An arginine stood out on the target's surface, a long charged side chain in a loop that also held a phenylalanine and two leucines and led into a helix. The target was a methyltransferase small domain protein from Bacillaceae, possibly just one domain of it.

Target sequence: MHKGKIHSLRINYKKESLEDEKLKTYLDVLAELGIDSAHPGGPLLTKEILRKLNIQPTTRILDVGCGTGQTAAYISETYGAHVTAIDIHPKMLEKAKSRFSSLPQPVHLYQASVESLPFQPEQFDIVLCESVLSFVKLPKALQEIYRALKPHGKLIGIEAAHAQLSESDKKEICSFYQFRQLLTKKEWHLLLRKYGFRAIQMAAYSTTQYPADQTIFTLETRLSAETMAILNTHEYMKKRYGTQLGYCIFSCQK

The starting design was a 94-residue minibinder: MSRRRLADDVDVFQILVTKSGEIRYFVLEDDGEFREISKEEVERRLAALGASLDEEKVRSGLPSEFLSSSLVVLAPADLEDGTAYLVRAVRRRR

Every effect on binding described here came from a computed assessment of a modelled structure, and nothing was measured. Each step made one replacement in the template, meaning the best design so far.

Step 1 was V73->P, in the binder's fourth strand. The starting design could not be placed reliably on the target, so the valine had no contacts to assign. Predicted binding was reduced, and the valine stayed. The variant had no reliable placement either, leaving no contacts to explain the result, although proline generally suits strands poorly.

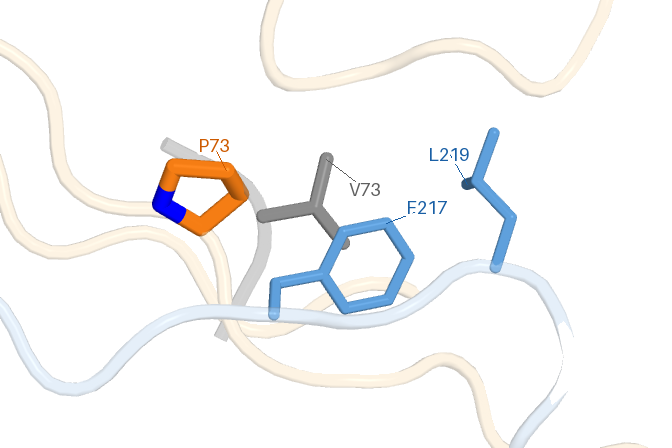
V73->P near target F217 and L219, with the old side chain in gray, the new one in orange and target residues in blue. Here and below, any dashes link polar atoms that lie close in one sampled model; the text follows the consensus of the predictions, so the two can differ.

Step 2, P76->I, replaced a proline further along that strand, likewise without defined partners. Predicted affinity rose sharply, and the variant became the template. The isoleucine lay against target R222, the loop arginine, and formed a main-chain hydrogen bond with target L223. A beta-branched residue probably favored an extended strand that could pair with this loop, while offering nonpolar surface to the arginine's aliphatic stem.

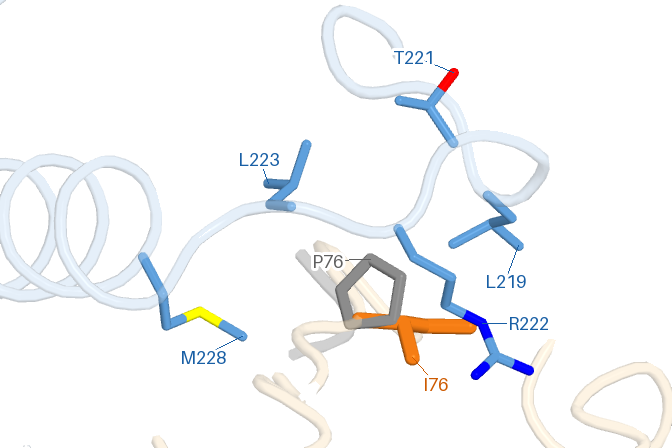
P76->I with target L219, T221, R222, L223 and M228.

In step 3, V10->Y changed a first-strand valine that only grazed target K239. Predicted binding improved, and the tyrosine was carried forward. The binder shifted, with Y10 resting against K239 and hydrogen bonding to it through the binder's backbone. The ring plausibly gave the lysine's methylene groups a broader surface than valine could.

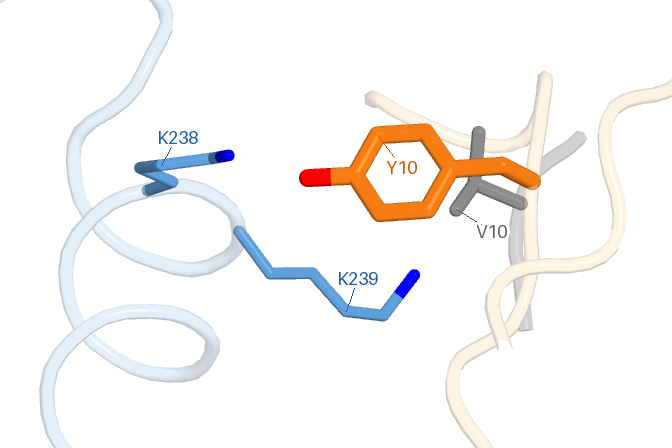
V10->Y beside target K238 and K239.

Step 4 introduced T83->E in the fifth strand, where threonine had marginal contact with target R222. Predicted binding was essentially unchanged, so the template kept T83. The glutamate formed a salt bridge with R222, binder L6 met target Y236, and binder Y10 hydrogen bonded to the backbone of target K239. The new charge pair may have repaid little more than the cost of shedding its water.

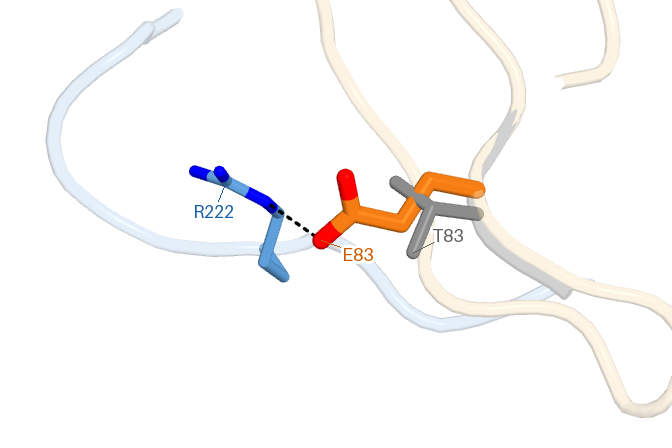
T83->E beside target R222.

Step 5, I76->P, restored the original proline where isoleucine now touched target L219 and R222 and paired with the backbone of target L223. Predicted affinity fell steeply, and isoleucine was retained. Proline kept the R222 contact and the hydrogen bond but lost L219, and binder D78 lost its own main-chain bond to L223. Gains elsewhere, including binder L86 against target N232, did not compensate. Together with step 2, this suggested that isoleucine both supplied packing and held the neighboring strand in line with the loop.

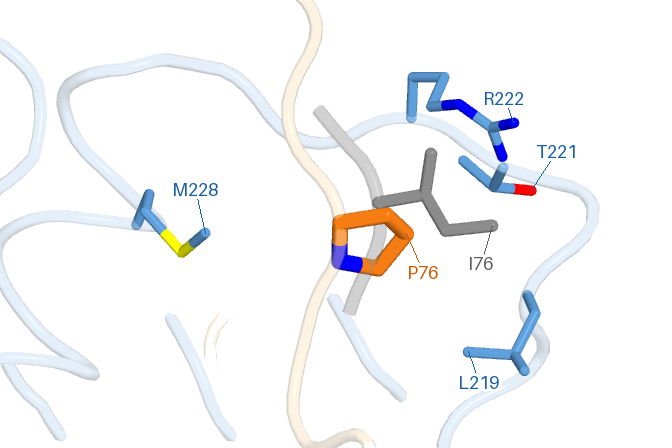
I76->P with target L219, T221, R222 and M228.

Step 6 made L79->F at a fourth-strand leucine that sat against target A225. The result was a large reduction in predicted binding, and the replacement was dropped. Phenylalanine contacted target L9 instead. The rigid ring probably could not occupy the leucine's place beside the alanine, and its new partner appeared to be a poor substitute.

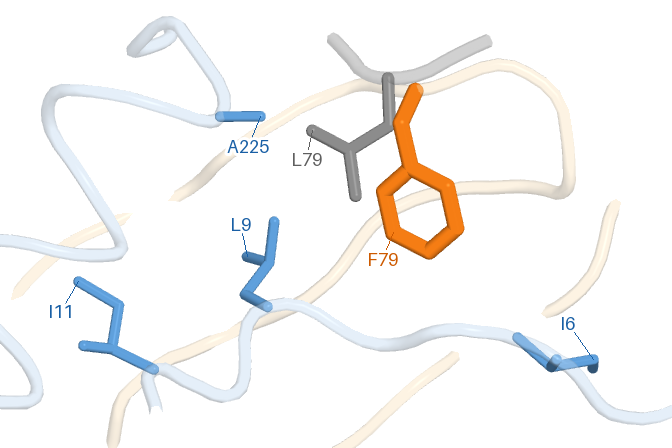
L79->F among target I6, L9, I11 and A225.

In step 7, Y10->R removed the ring that lay along target K239 at a position whose backbone also bonded to that lysine. Predicted affinity fell far below that of the template, which kept its tyrosine. The arginine sat close to target K238, and repulsion between the positive charges was a likely cause. The binder moved, gaining contacts that included a salt bridge from its D30 to target K239, but its A77 and D78 both lost their hold on target L223.

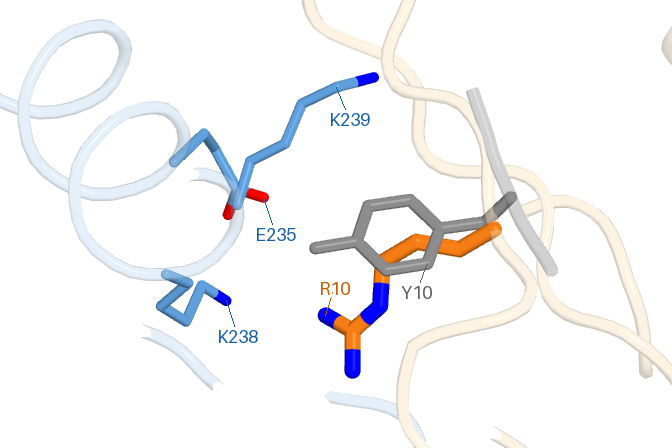
Y10->R with target E235, K238 and K239.

Step 8 was G32->M, at a third-strand glycine that just brushed target Y236. Predicted binding was reduced, and glycine remained. Methionine packed against Y236, and binder Y10 gained a hydrogen bond to the backbone of target K239, so the contacts did not explain the loss. Glycine may have allowed a backbone shape that is costly for other residues.

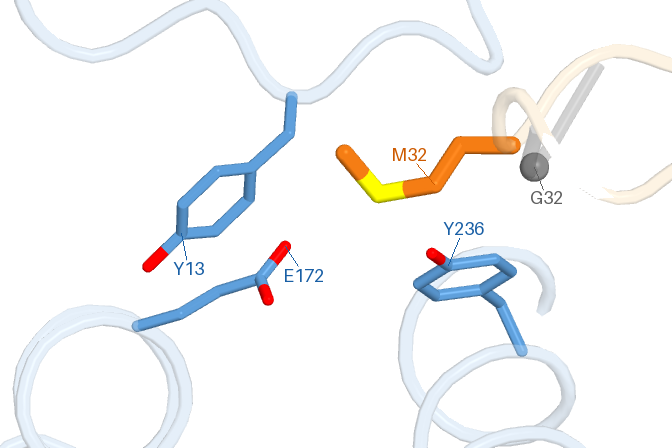
G32->M near target Y13, E172 and Y236.

Step 9, F26->Y, added a hydroxyl to a second-strand ring with no lasting target contact. Predicted affinity held about level, and the template was left alone. The tyrosine reached target I11, while binder L74 met target F217. These contacts were perhaps too peripheral to matter.

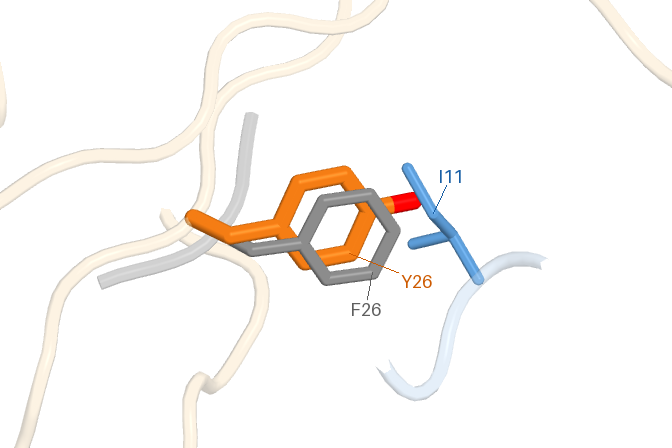
F26->Y beside target I11.

Step 10 brought A77->I to the fourth strand, where alanine nestled against target L223 and M228. Predicted binding was greatly reduced, so alanine stayed. The binder could no longer be positioned with confidence. A space that suited a methyl group probably had no room for a branched side chain, which would have pushed the strand away from the loop.

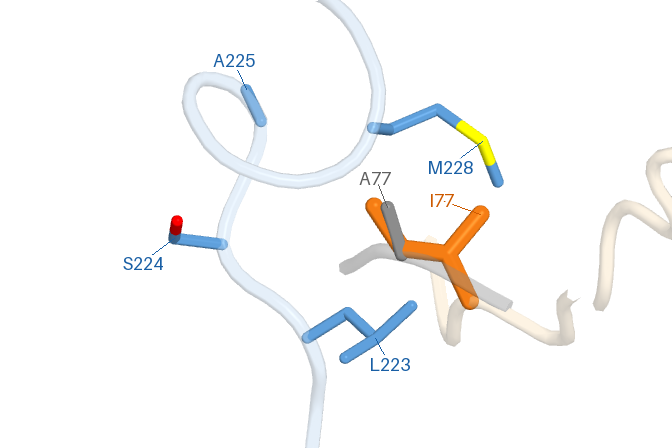
A77->I with target L223, S224, A225 and M228.

In step 11, Y10->W replaced the tyrosine that engaged target K239 through packing and a backbone hydrogen bond. There was no appreciable change in predicted binding, and tyrosine was kept. Tryptophan preserved both interactions and also touched target P211 and K238. As the binder shifted, its L74 reached target F217 and its V90 reached target A212. Set beside valine and arginine, this suggested that an uncharged aromatic face was the useful feature, with little to gain from a larger one.

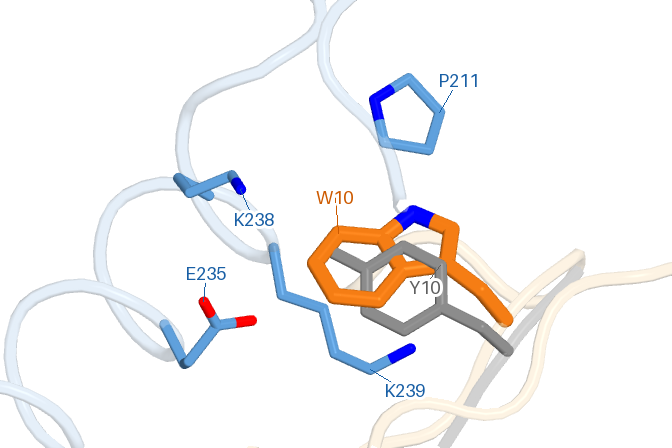
Y10->W among target P211, E235, K238 and K239.

Step 12 made L67->F at a binder loop residue without a consistent target partner. Predicted affinity stayed about the same, and the replacement was not adopted. Phenylalanine found no steady partner either, although binder L79 picked up target Y13. The position seemed to lie outside the working interface.

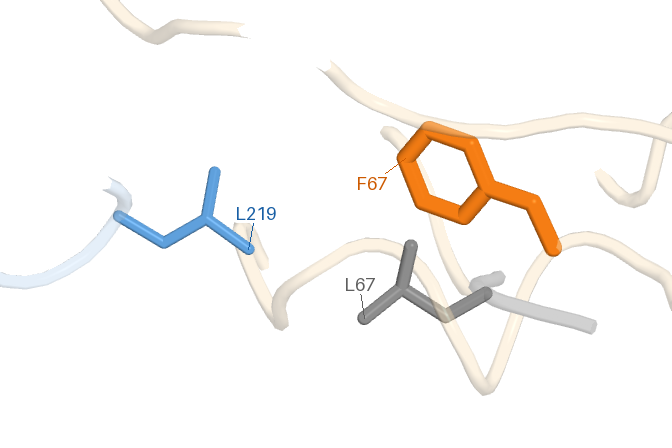
L67->F with target L219.

Step 13, L79->K, put a charged side chain in place of the leucine resting on target A225. Predicted affinity fell heavily, leaving the template as it was. The lysine made no persistent contact, the binder moved, and its A77 came away from target L223. With phenylalanine also disfavored, the position appeared to need both nonpolar character and a leucine-like shape.

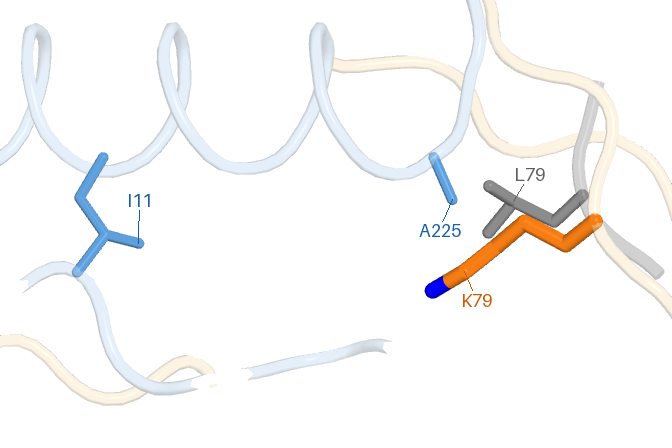
L79->K near target I11 and A225.

Step 14 was D30->E, lengthening a binder loop aspartate that skimmed target Y236 and R240. Predicted binding was effectively unaltered, and aspartate stayed. The binder's placement shifted, but glutamate only brushed Y236. Both acids probably remained mostly in water, where an extra methylene would count for little.

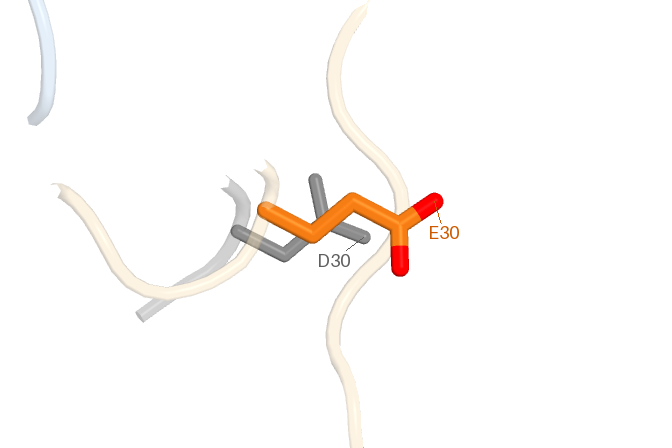
D30->E, with no target residue near enough to be drawn.

In step 15, Q14->N shortened a first-strand glutamine that hydrogen bonded to target N232. Predicted affinity rose, and this variant became the template. Asparagine kept the bond to N232, while binder L86 gained packing against target E235 and binder Y10 bonded to the backbone of target K239. The shorter amide may have let the sheet settle closer to the helix. The Y10 bond was unlikely to be the whole explanation, since it had also appeared in steps 4, 5 and 8.

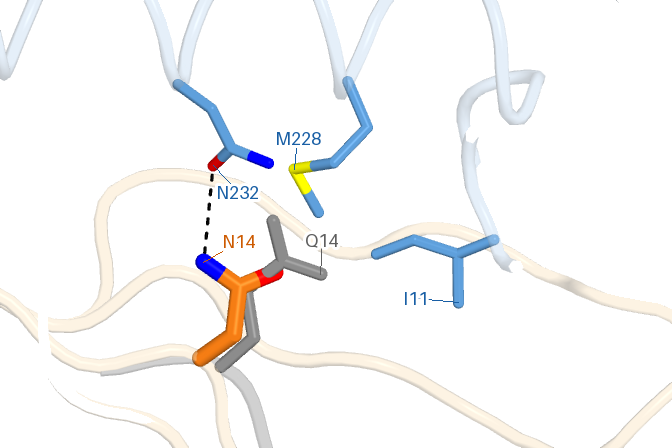
Q14->N with target I11, M228 and N232.

Step 16, D30->I, placed a hydrophobic residue where the aspartate lightly touched target Y236 and R240. Predicted binding was reduced, and the template kept D30. Isoleucine packed against both target residues, but the binder shifted. Although its D11 gained a salt bridge with target K239, its R45 came near that same positive charge, and its Y10 backbone and L28 lost their contacts with the lysine. Binder D78 also lost its main-chain bond to target L223. The local packing seemed to come at the expense of the wider fit.

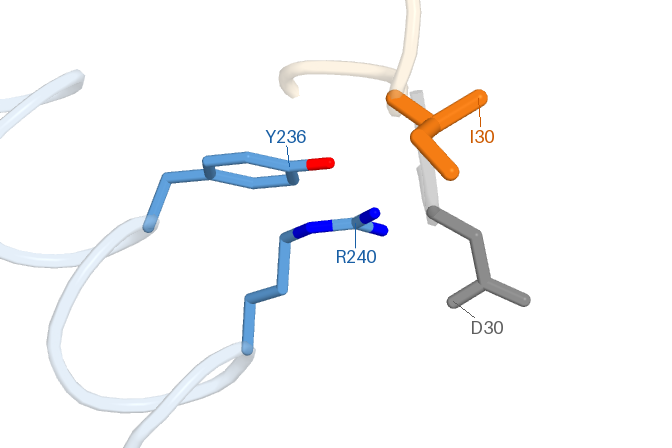
D30->I beside target Y236 and R240.

Step 17 made A84->V at a fifth-strand alanine in slight contact with target M228. Predicted affinity hardly moved, and alanine was retained. Valine touched target I11, and binder L74 met target F217. As in step 9, reaching those residues appeared to add little.

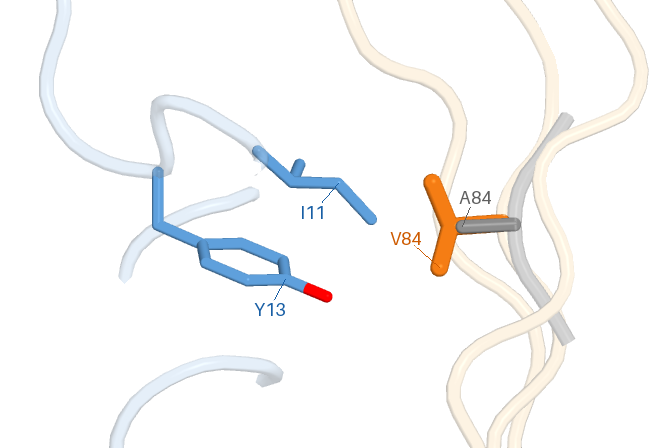
A84->V near target I11 and Y13.

The best design overall was the template from step 15, carrying V10->Y/Q14->N/P76->I. Its predicted binding was greatly improved over the start, and its interface was modelled with confidence.

Final sequence: MSRRRLADDYDVFNILVTKSGEIRYFVLEDDGEFREISKEEVERRLAALGASLDEEKVRSGLPSEFLSSSLVVLAIADLEDGTAYLVRAVRRRR

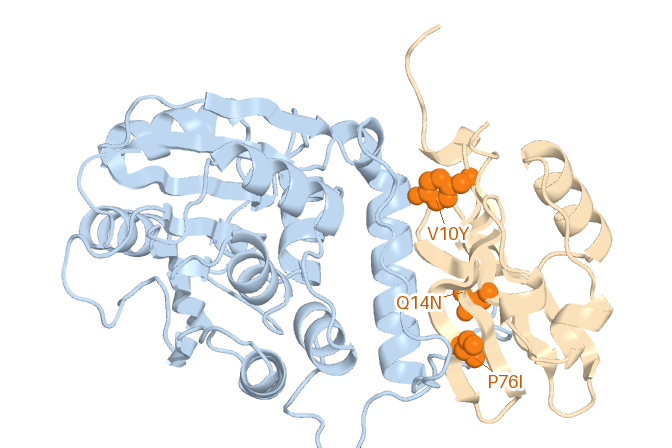
The whole final complex, with the target in pale blue, the binder in pale orange and the side chains of V10->Y/Q14->N/P76->I as orange spheres.

Above all, the predictions favored a binder strand fitted closely to the target's arginine loop. Binder I76 and D78 made main-chain hydrogen bonds with target L223, with I76 also packing against target L219 and R222, and D78 forming a salt bridge with R222. The preferred side chains along this strand were a branched hydrophobic one at 76, a small one at 77 against target L223 and M228, and leucine at 79 against target A225.

Along the target helix, the predictions favored an aromatic residue at binder position 10 for target K239 and a short amide at position 14 for target N232. Binder V12, L28, F34, L74 and L86 added nonpolar packing there, and binder R88 paired with target E235, though none of these was tested by replacement.

The changes to avoid in the binder were proline at 73 or 76, bulk at 77, a ring or positive charge at 79, and a positive charge at 10 beside the target's lysines. Hydrophobic replacements at 30 and 32 that reached for target Y236 were also disfavored. Extra contacts with target I11 or F217, or a further salt bridge to target R222, left predicted affinity about where it was, whereas every variant that gave up a contact with target L223 was predicted to bind less well.